Scientist: The target is deoxyribose-phosphate aldolase 1, with this sequence: MKFEKYIDHTLLKPESTRTQIDQIIDEAKAYNFKSVCVNPTHVKYAAERLADSEVLVCTVIGFPLGASTTATKVFETEDAIQNGADEIDMVINIGALKDGRFDDVQQDIEAVVKAAEGHTVKVIIETVLLDHDEIVKASELTKAAGADFVKTSTGFAGGGATAEDVKLMKDTVGADVEVKASGGVRNLEDFNKMVEAGATRIGASAGVQIMQGLEADSDY

The binder is a nanobody that starts as: QVQLVESGGGMVQPGGSLRLSCAASGFTIGDYPNSWVRRAPGKGPEWVSTILSDTDITSYADSVKGRFTISRDNAKNTLYLQMNSLKPEDTALYYCATLTFENPRLTLHWGQGTQVTVSS

Where is the site?

Colleague: It spans target helices carrying Phe3, Tyr6, Ala30, Tyr31, the stretch from Leu188 to Glu196, and Ile210 to Gln212, plus loop residues such as Lys2, Gly213 and Leu214. Numbering is sequential along each chain, not an antibody scheme. Every structure and effect on binding here comes from computation, not experiment.

Scientist: Is glutamate 102 to valine, in the binder's CDR3, a predicted upgrade over the start?

Colleague: Yes, it's an upgrade, and it becomes the incumbent. The start has no reliable placement on the target, whereas this variant does. Val102 makes no lasting contact, so contacts don't explain the gain.

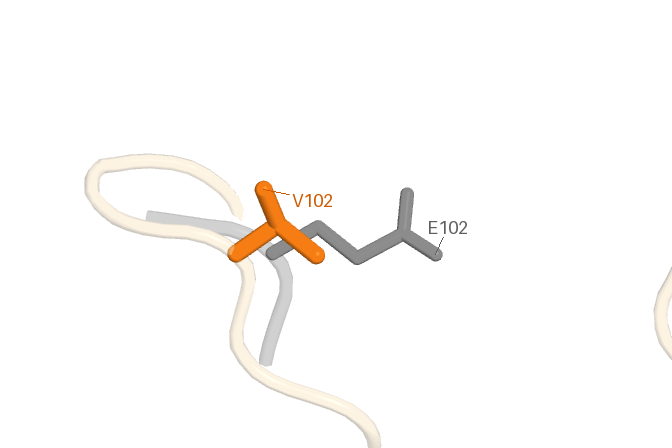
Glutamate 102 to valine, with the old side chain gray and the new one orange; target residues, otherwise blue, are too distant to be drawn. Dashes in these pictures mark polar contacts in a single prediction; the text counts only contacts that most of the models share.

Scientist: Which better describes the variant with phenylalanine 101 to leucine, also in CDR3: a stronger predicted binder than the incumbent, or a weaker one?

Colleague: A far weaker one. Phe101 rests against the target's Phe3 and Tyr6, and with leucine the nanobody has no convincing position. Those aromatic rings may need a broad, flat partner.

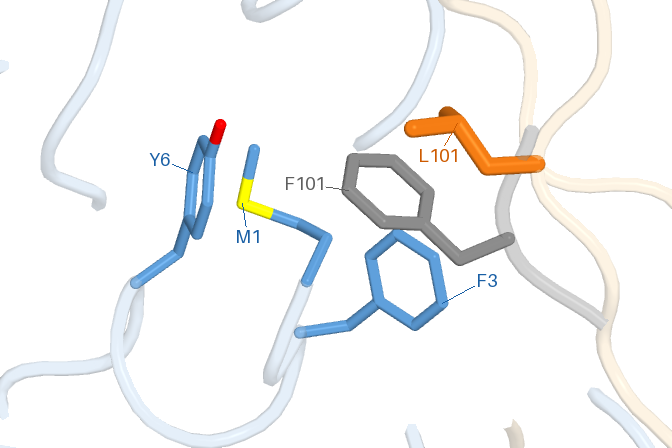
Phenylalanine 101 to leucine, beside target Met1, Phe3 and Tyr6.

Scientist: Assess whether proline 33 to tryptophan, in CDR1, damages binding.

Colleague: It does; predicted binding suffers. Pro33 lies against target Phe3. Tryptophan keeps that contact, reaches the target's Glu4, Tyr31 and Met211, and hydrogen-bonds to Glu4, while binder Leu99 picks up target Leu188. The added contacts don't account for the loss.

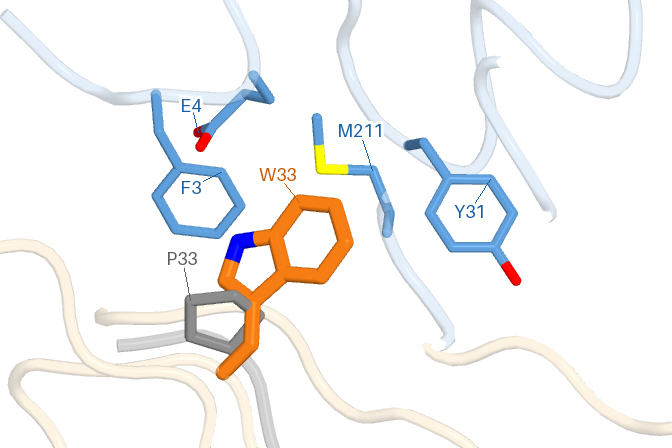
Proline 33 to tryptophan, with target Phe3, Glu4, Tyr31 and Met211.

Scientist: Does proline 33 to tyrosine compromise binding relative to the incumbent?

Colleague: Yes, it's predicted to. Tyrosine likewise extends beyond target Phe3 to Glu4, Tyr31 and Met211, now hydrogen-bonding to the Tyr31 backbone, and binder Leu99 again meets target Leu188. Touching more of the target need not mean fitting it better.

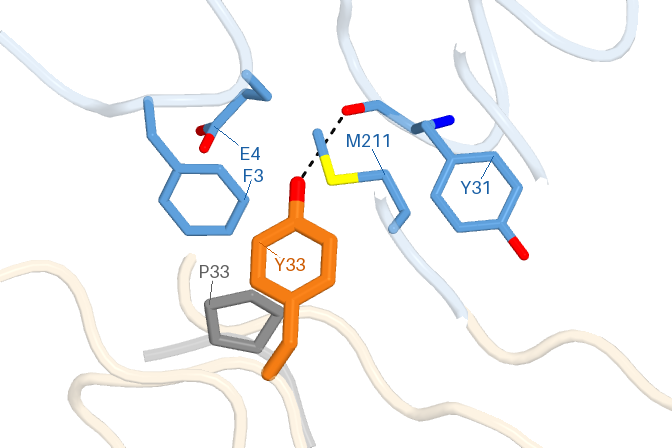
Proline 33 to tyrosine, with target Phe3, Glu4, Tyr31 and Met211.

Scientist: If the binder carried leucine 99 to valine, in CDR3, would binding get stronger?

Colleague: No, it would be expected to weaken sharply. Leu99 nestles against target Phe3 and Met211; with valine, no dependable arrangement emerges. Valine is still hydrophobic, but it is shorter and branches next to the backbone, which may distort the loop's base.

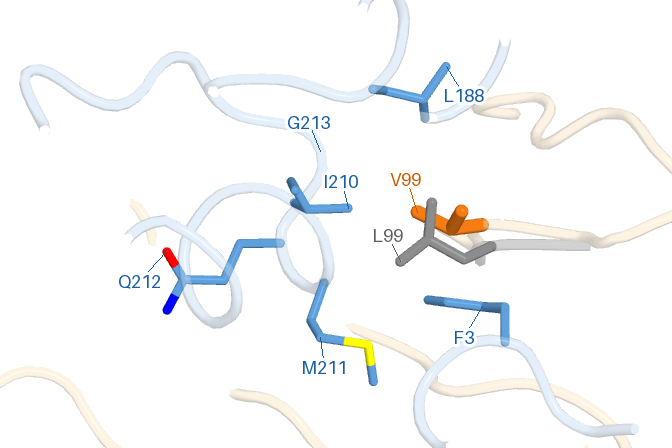
Leucine 99 to valine, among target residues including Phe3, Leu188, Ile210 and Met211.

Scientist: Is the variant with proline 33 to serine predicted to bind more strongly?

Colleague: No, it appears to bind more weakly. Proline's packing against target Phe3 gives way to glancing contact with Phe3, Glu4 and Met211. Since large and small replacements all lose, I infer that proline's rigid ring holds CDR1 in a useful shape.

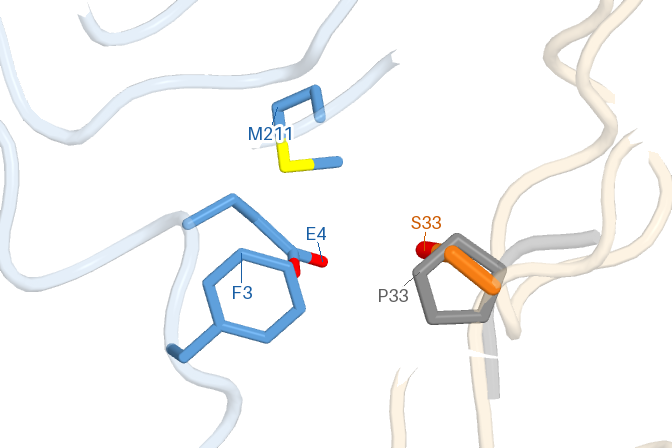
Proline 33 to serine, with target Phe3, Glu4 and Met211.

Scientist: The next step is isoleucine 57 to aspartate, in CDR2. Is that an upgrade?

Colleague: No, it's a large predicted downgrade. Ile57 leans on target Ala30, and the aspartate variant cannot be placed with confidence. Alanine's methyl group offers a charge no partner, so bringing a carboxylate there may be costly.

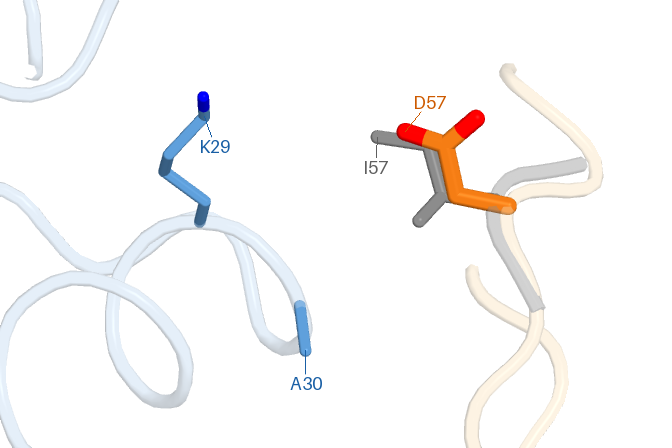
Isoleucine 57 to aspartate, near target Lys29 and Ala30.

Scientist: With arginine 105 to glycine, in CDR3, is the modelled binder stronger or weaker?

Colleague: Much weaker. Arg105 lies along target Asn192 and forms a salt bridge with Glu196, while glycine leaves the complex ill-defined. The edit removes the charge pairing and probably loosens the loop, and either could matter.

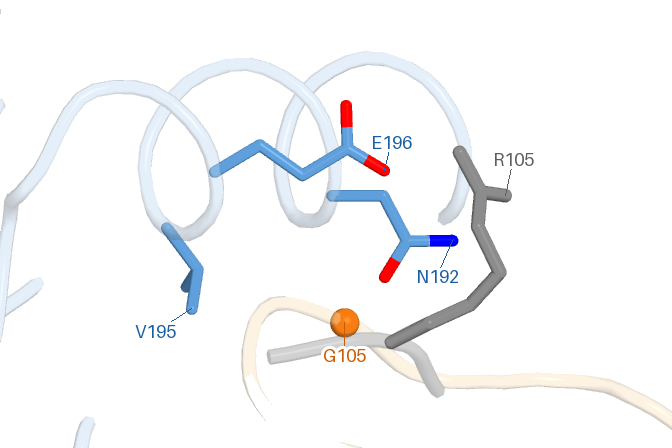
Arginine 105 to glycine, with target Asn192, Val195 and Glu196.

Scientist: Assess whether asparagine 103 to aspartate, in the same loop, damages binding.

Colleague: It doesn't; computed binding is stable. Asn103 only grazes target Tyr6 and Val195, and aspartate grazes just Tyr6. Such a peripheral position seems able to take a charge. With no gain, the incumbent keeps asparagine.

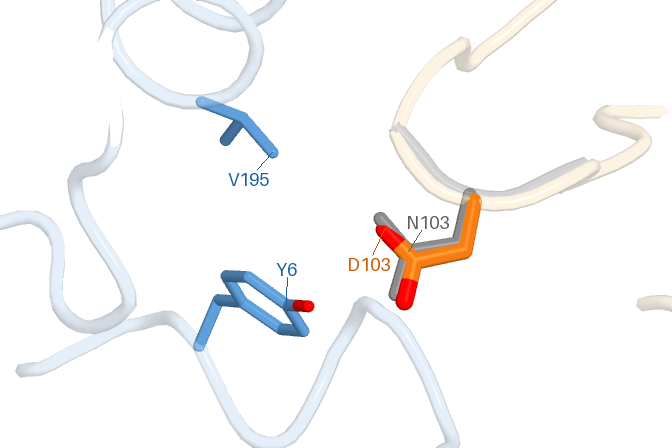
Asparagine 103 to aspartate, near target Tyr6 and Val195.

Scientist: Does isoleucine 57 to threonine compromise binding?

Colleague: No, it's a predicted improvement, and it joins Val102 in the incumbent. Threonine merely brushes target Ala30, where isoleucine presses against it, so tighter packing isn't the reason. Given the aspartate result, this spot may prefer a small, uncharged side chain that keeps isoleucine's branching.

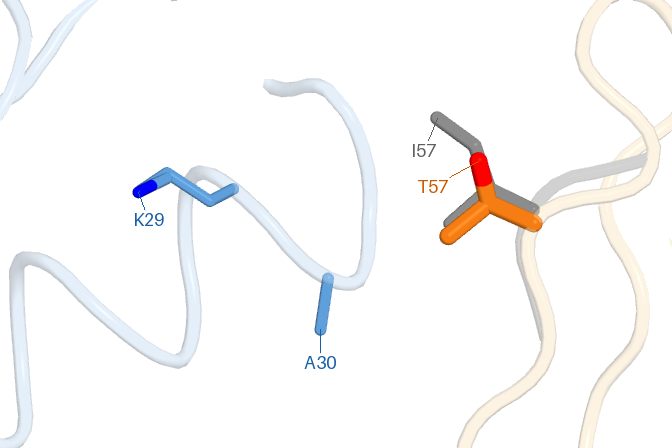
Isoleucine 57 to threonine, near target Lys29 and Ala30.

Scientist: If CDR3 carried proline 104 to lysine, would binding get stronger?

Colleague: Yes, it's expected to, and Lys104 is carried forward. Proline contacts target Val195 and Glu196, while lysine keeps only Val195. A positive charge near Glu196 or a freer backbone might help, but lysine shows no salt bridge, and the contacts leave the cause open.

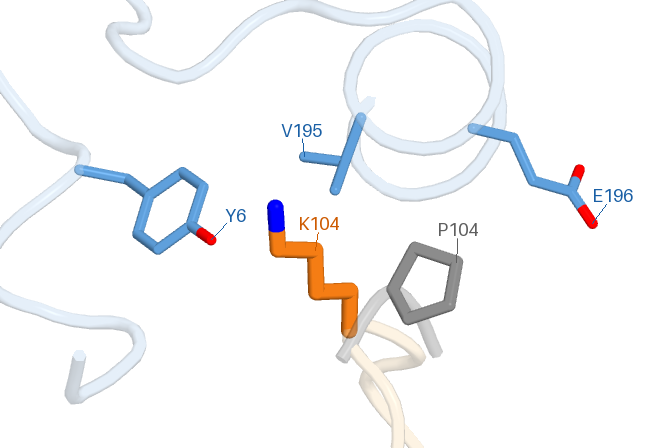
Proline 104 to lysine, with target Tyr6, Val195 and Glu196.

Scientist: Is the variant with phenylalanine 101 to lysine predicted to bind more strongly?

Colleague: No, it appears to bind far more weakly. In this incumbent, Phe101 sits among target Phe3, Tyr6 and Phe191; with lysine, the nanobody finds no clear seat. A flexible, charged chain presumably suits that aromatic cluster poorly.

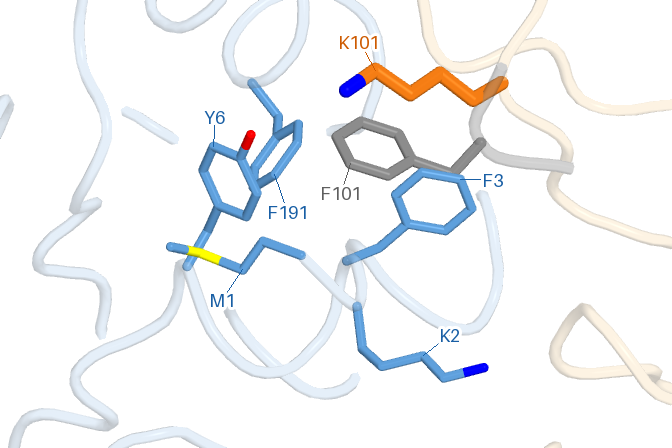
Phenylalanine 101 to lysine, with target residues including Phe3, Tyr6 and Phe191.

Scientist: Is leucine 108 to tyrosine, in CDR3, an upgrade?

Colleague: No, it's predicted to be a sideways move, so leucine stays. Leu108 covers target Gly213. Tyrosine does too, adding contact with target Leu188 and a hydrogen bond to the Ile210 backbone. That bond may only repay the cost of taking the hydroxyl out of water.

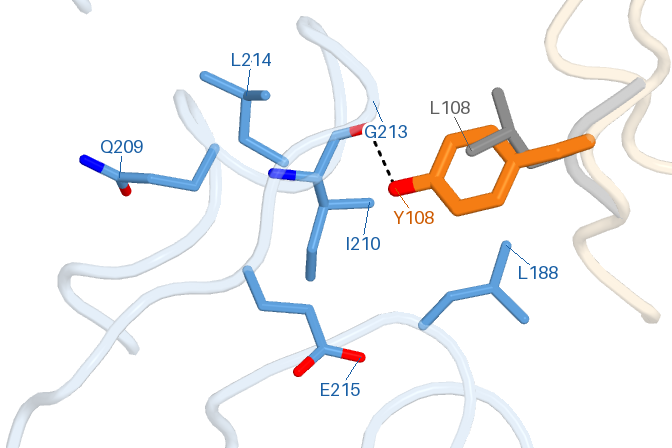
Leucine 108 to tyrosine, with target residues including Leu188, Ile210 and Gly213.

Scientist: Which describes aspartate 54 to glutamine, in CDR2: stronger predicted binding, or weaker?

Colleague: Far weaker. Asp54 forms a salt bridge with target Lys2. Neutral glutamine only rests against Lys2 and hydrogen-bonds to target Glu4. Hydrogen bonds also vanish from binder Ser53 to Lys2, and from binder Ser35 to the target's Met211 backbone. The charge pair seems to align the wider interface.

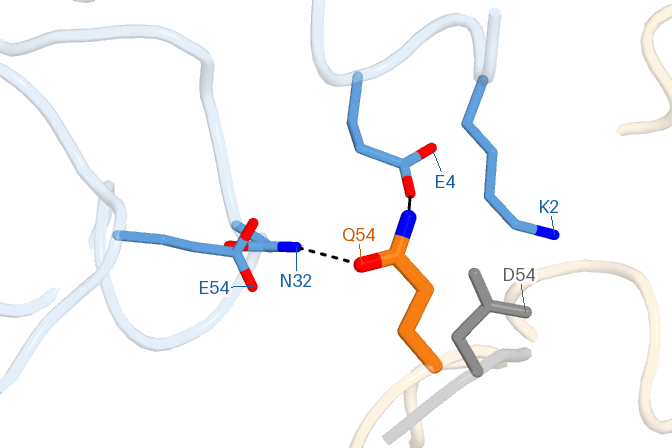
Binder aspartate 54 to glutamine, with the target's Lys2, Glu4, Asn32 and Glu54.

Scientist: Assess whether phenylalanine 101 to leucine damages binding now that the incumbent has Thr57 and Lys104.

Colleague: It does; predicted binding suffers badly again. The ring's contacts with target Phe3, Tyr6 and Phe191 go, along with any trustworthy placement. Hydrophobicity alone apparently cannot stand in for the ring in either background.

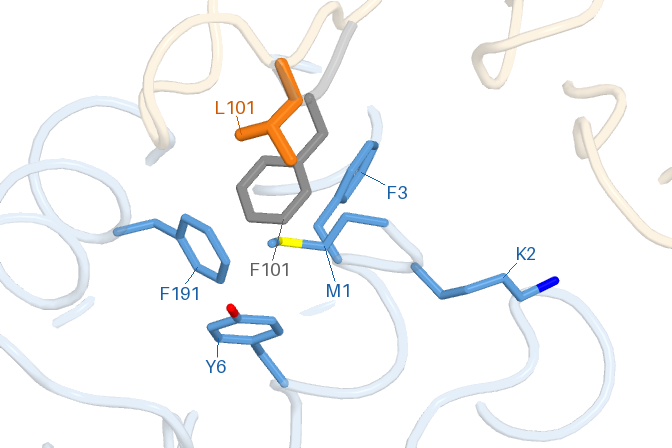
Phenylalanine 101 to leucine, with target Met1, Lys2, Phe3, Tyr6 and Phe191.

Scientist: Does leucine 99 to aspartate compromise binding relative to the incumbent?

Colleague: No, it's predicted to match it, so this step leaves the incumbent unchanged. Leu99 now sits against target Ile210 and Met211, and aspartate against Phe3 and Ile210. Aspartate, like leucine, branches one carbon farther out than valine, so shape may outweigh hydrophobicity here. The valine edit belongs to an earlier incumbent, though, which blurs the comparison.

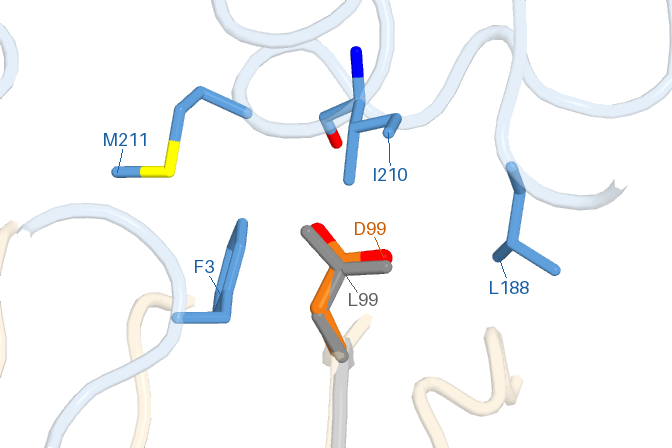
Leucine 99 to aspartate, with target Phe3, Leu188, Ile210 and Met211.

Scientist: Which design is best overall?

Colleague: The one combining glutamate 102 to valine, isoleucine 57 to threonine and proline 104 to lysine. It is predicted to bind far better than the start, with moderate confidence in the interface. Its sequence is: QVQLVESGGGMVQPGGSLRLSCAASGFTIGDYPNSWVRRAPGKGPEWVSTILSDTDTTSYADSVKGRFTISRDNAKNTLYLQMNSLKPEDTALYYCATLTFVNKRLTLHWGQGTQVTVSS

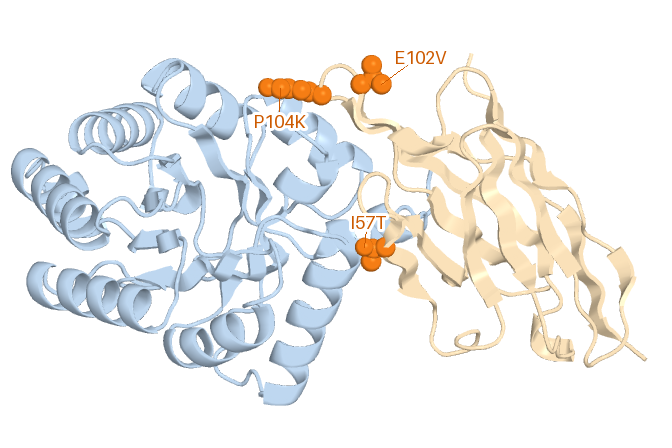
The whole final complex, with the target pale blue, the binder pale orange and the side chains that differ from the start as orange spheres.

Scientist: So what does this target want from a binder?

Colleague: The predictions favor an aromatic ring at binder position 101, set against target Phe3, Tyr6 and Phe191, and a negative charge at 54, paired with target Lys2. They also favor the binder's proline at 33, small uncharged threonine at 57, valine over glutamate at 102 and lysine over proline at 104. Arginine beats glycine at 105, although its salt bridge is not among the final contacts.

Other binder residues support the modelled interface but go untested. Leu106 meets target Phe3, Leu188 and Phe191; Thr50 and Leu52 meet target Tyr31; and framework Pro45 and Trp47 meet target Leu214.

In the binder, the predictions argue against leucine or lysine at 101, glutamine at 54, aspartate at 57, valine at 99, and bulky aromatics or serine at 33. Aspartate at 99 or 103 and tyrosine at 108 are tolerated without gain. Overall, they favor preserving the aromatic fit and the pairing with target Lys2 over simply adding contacts.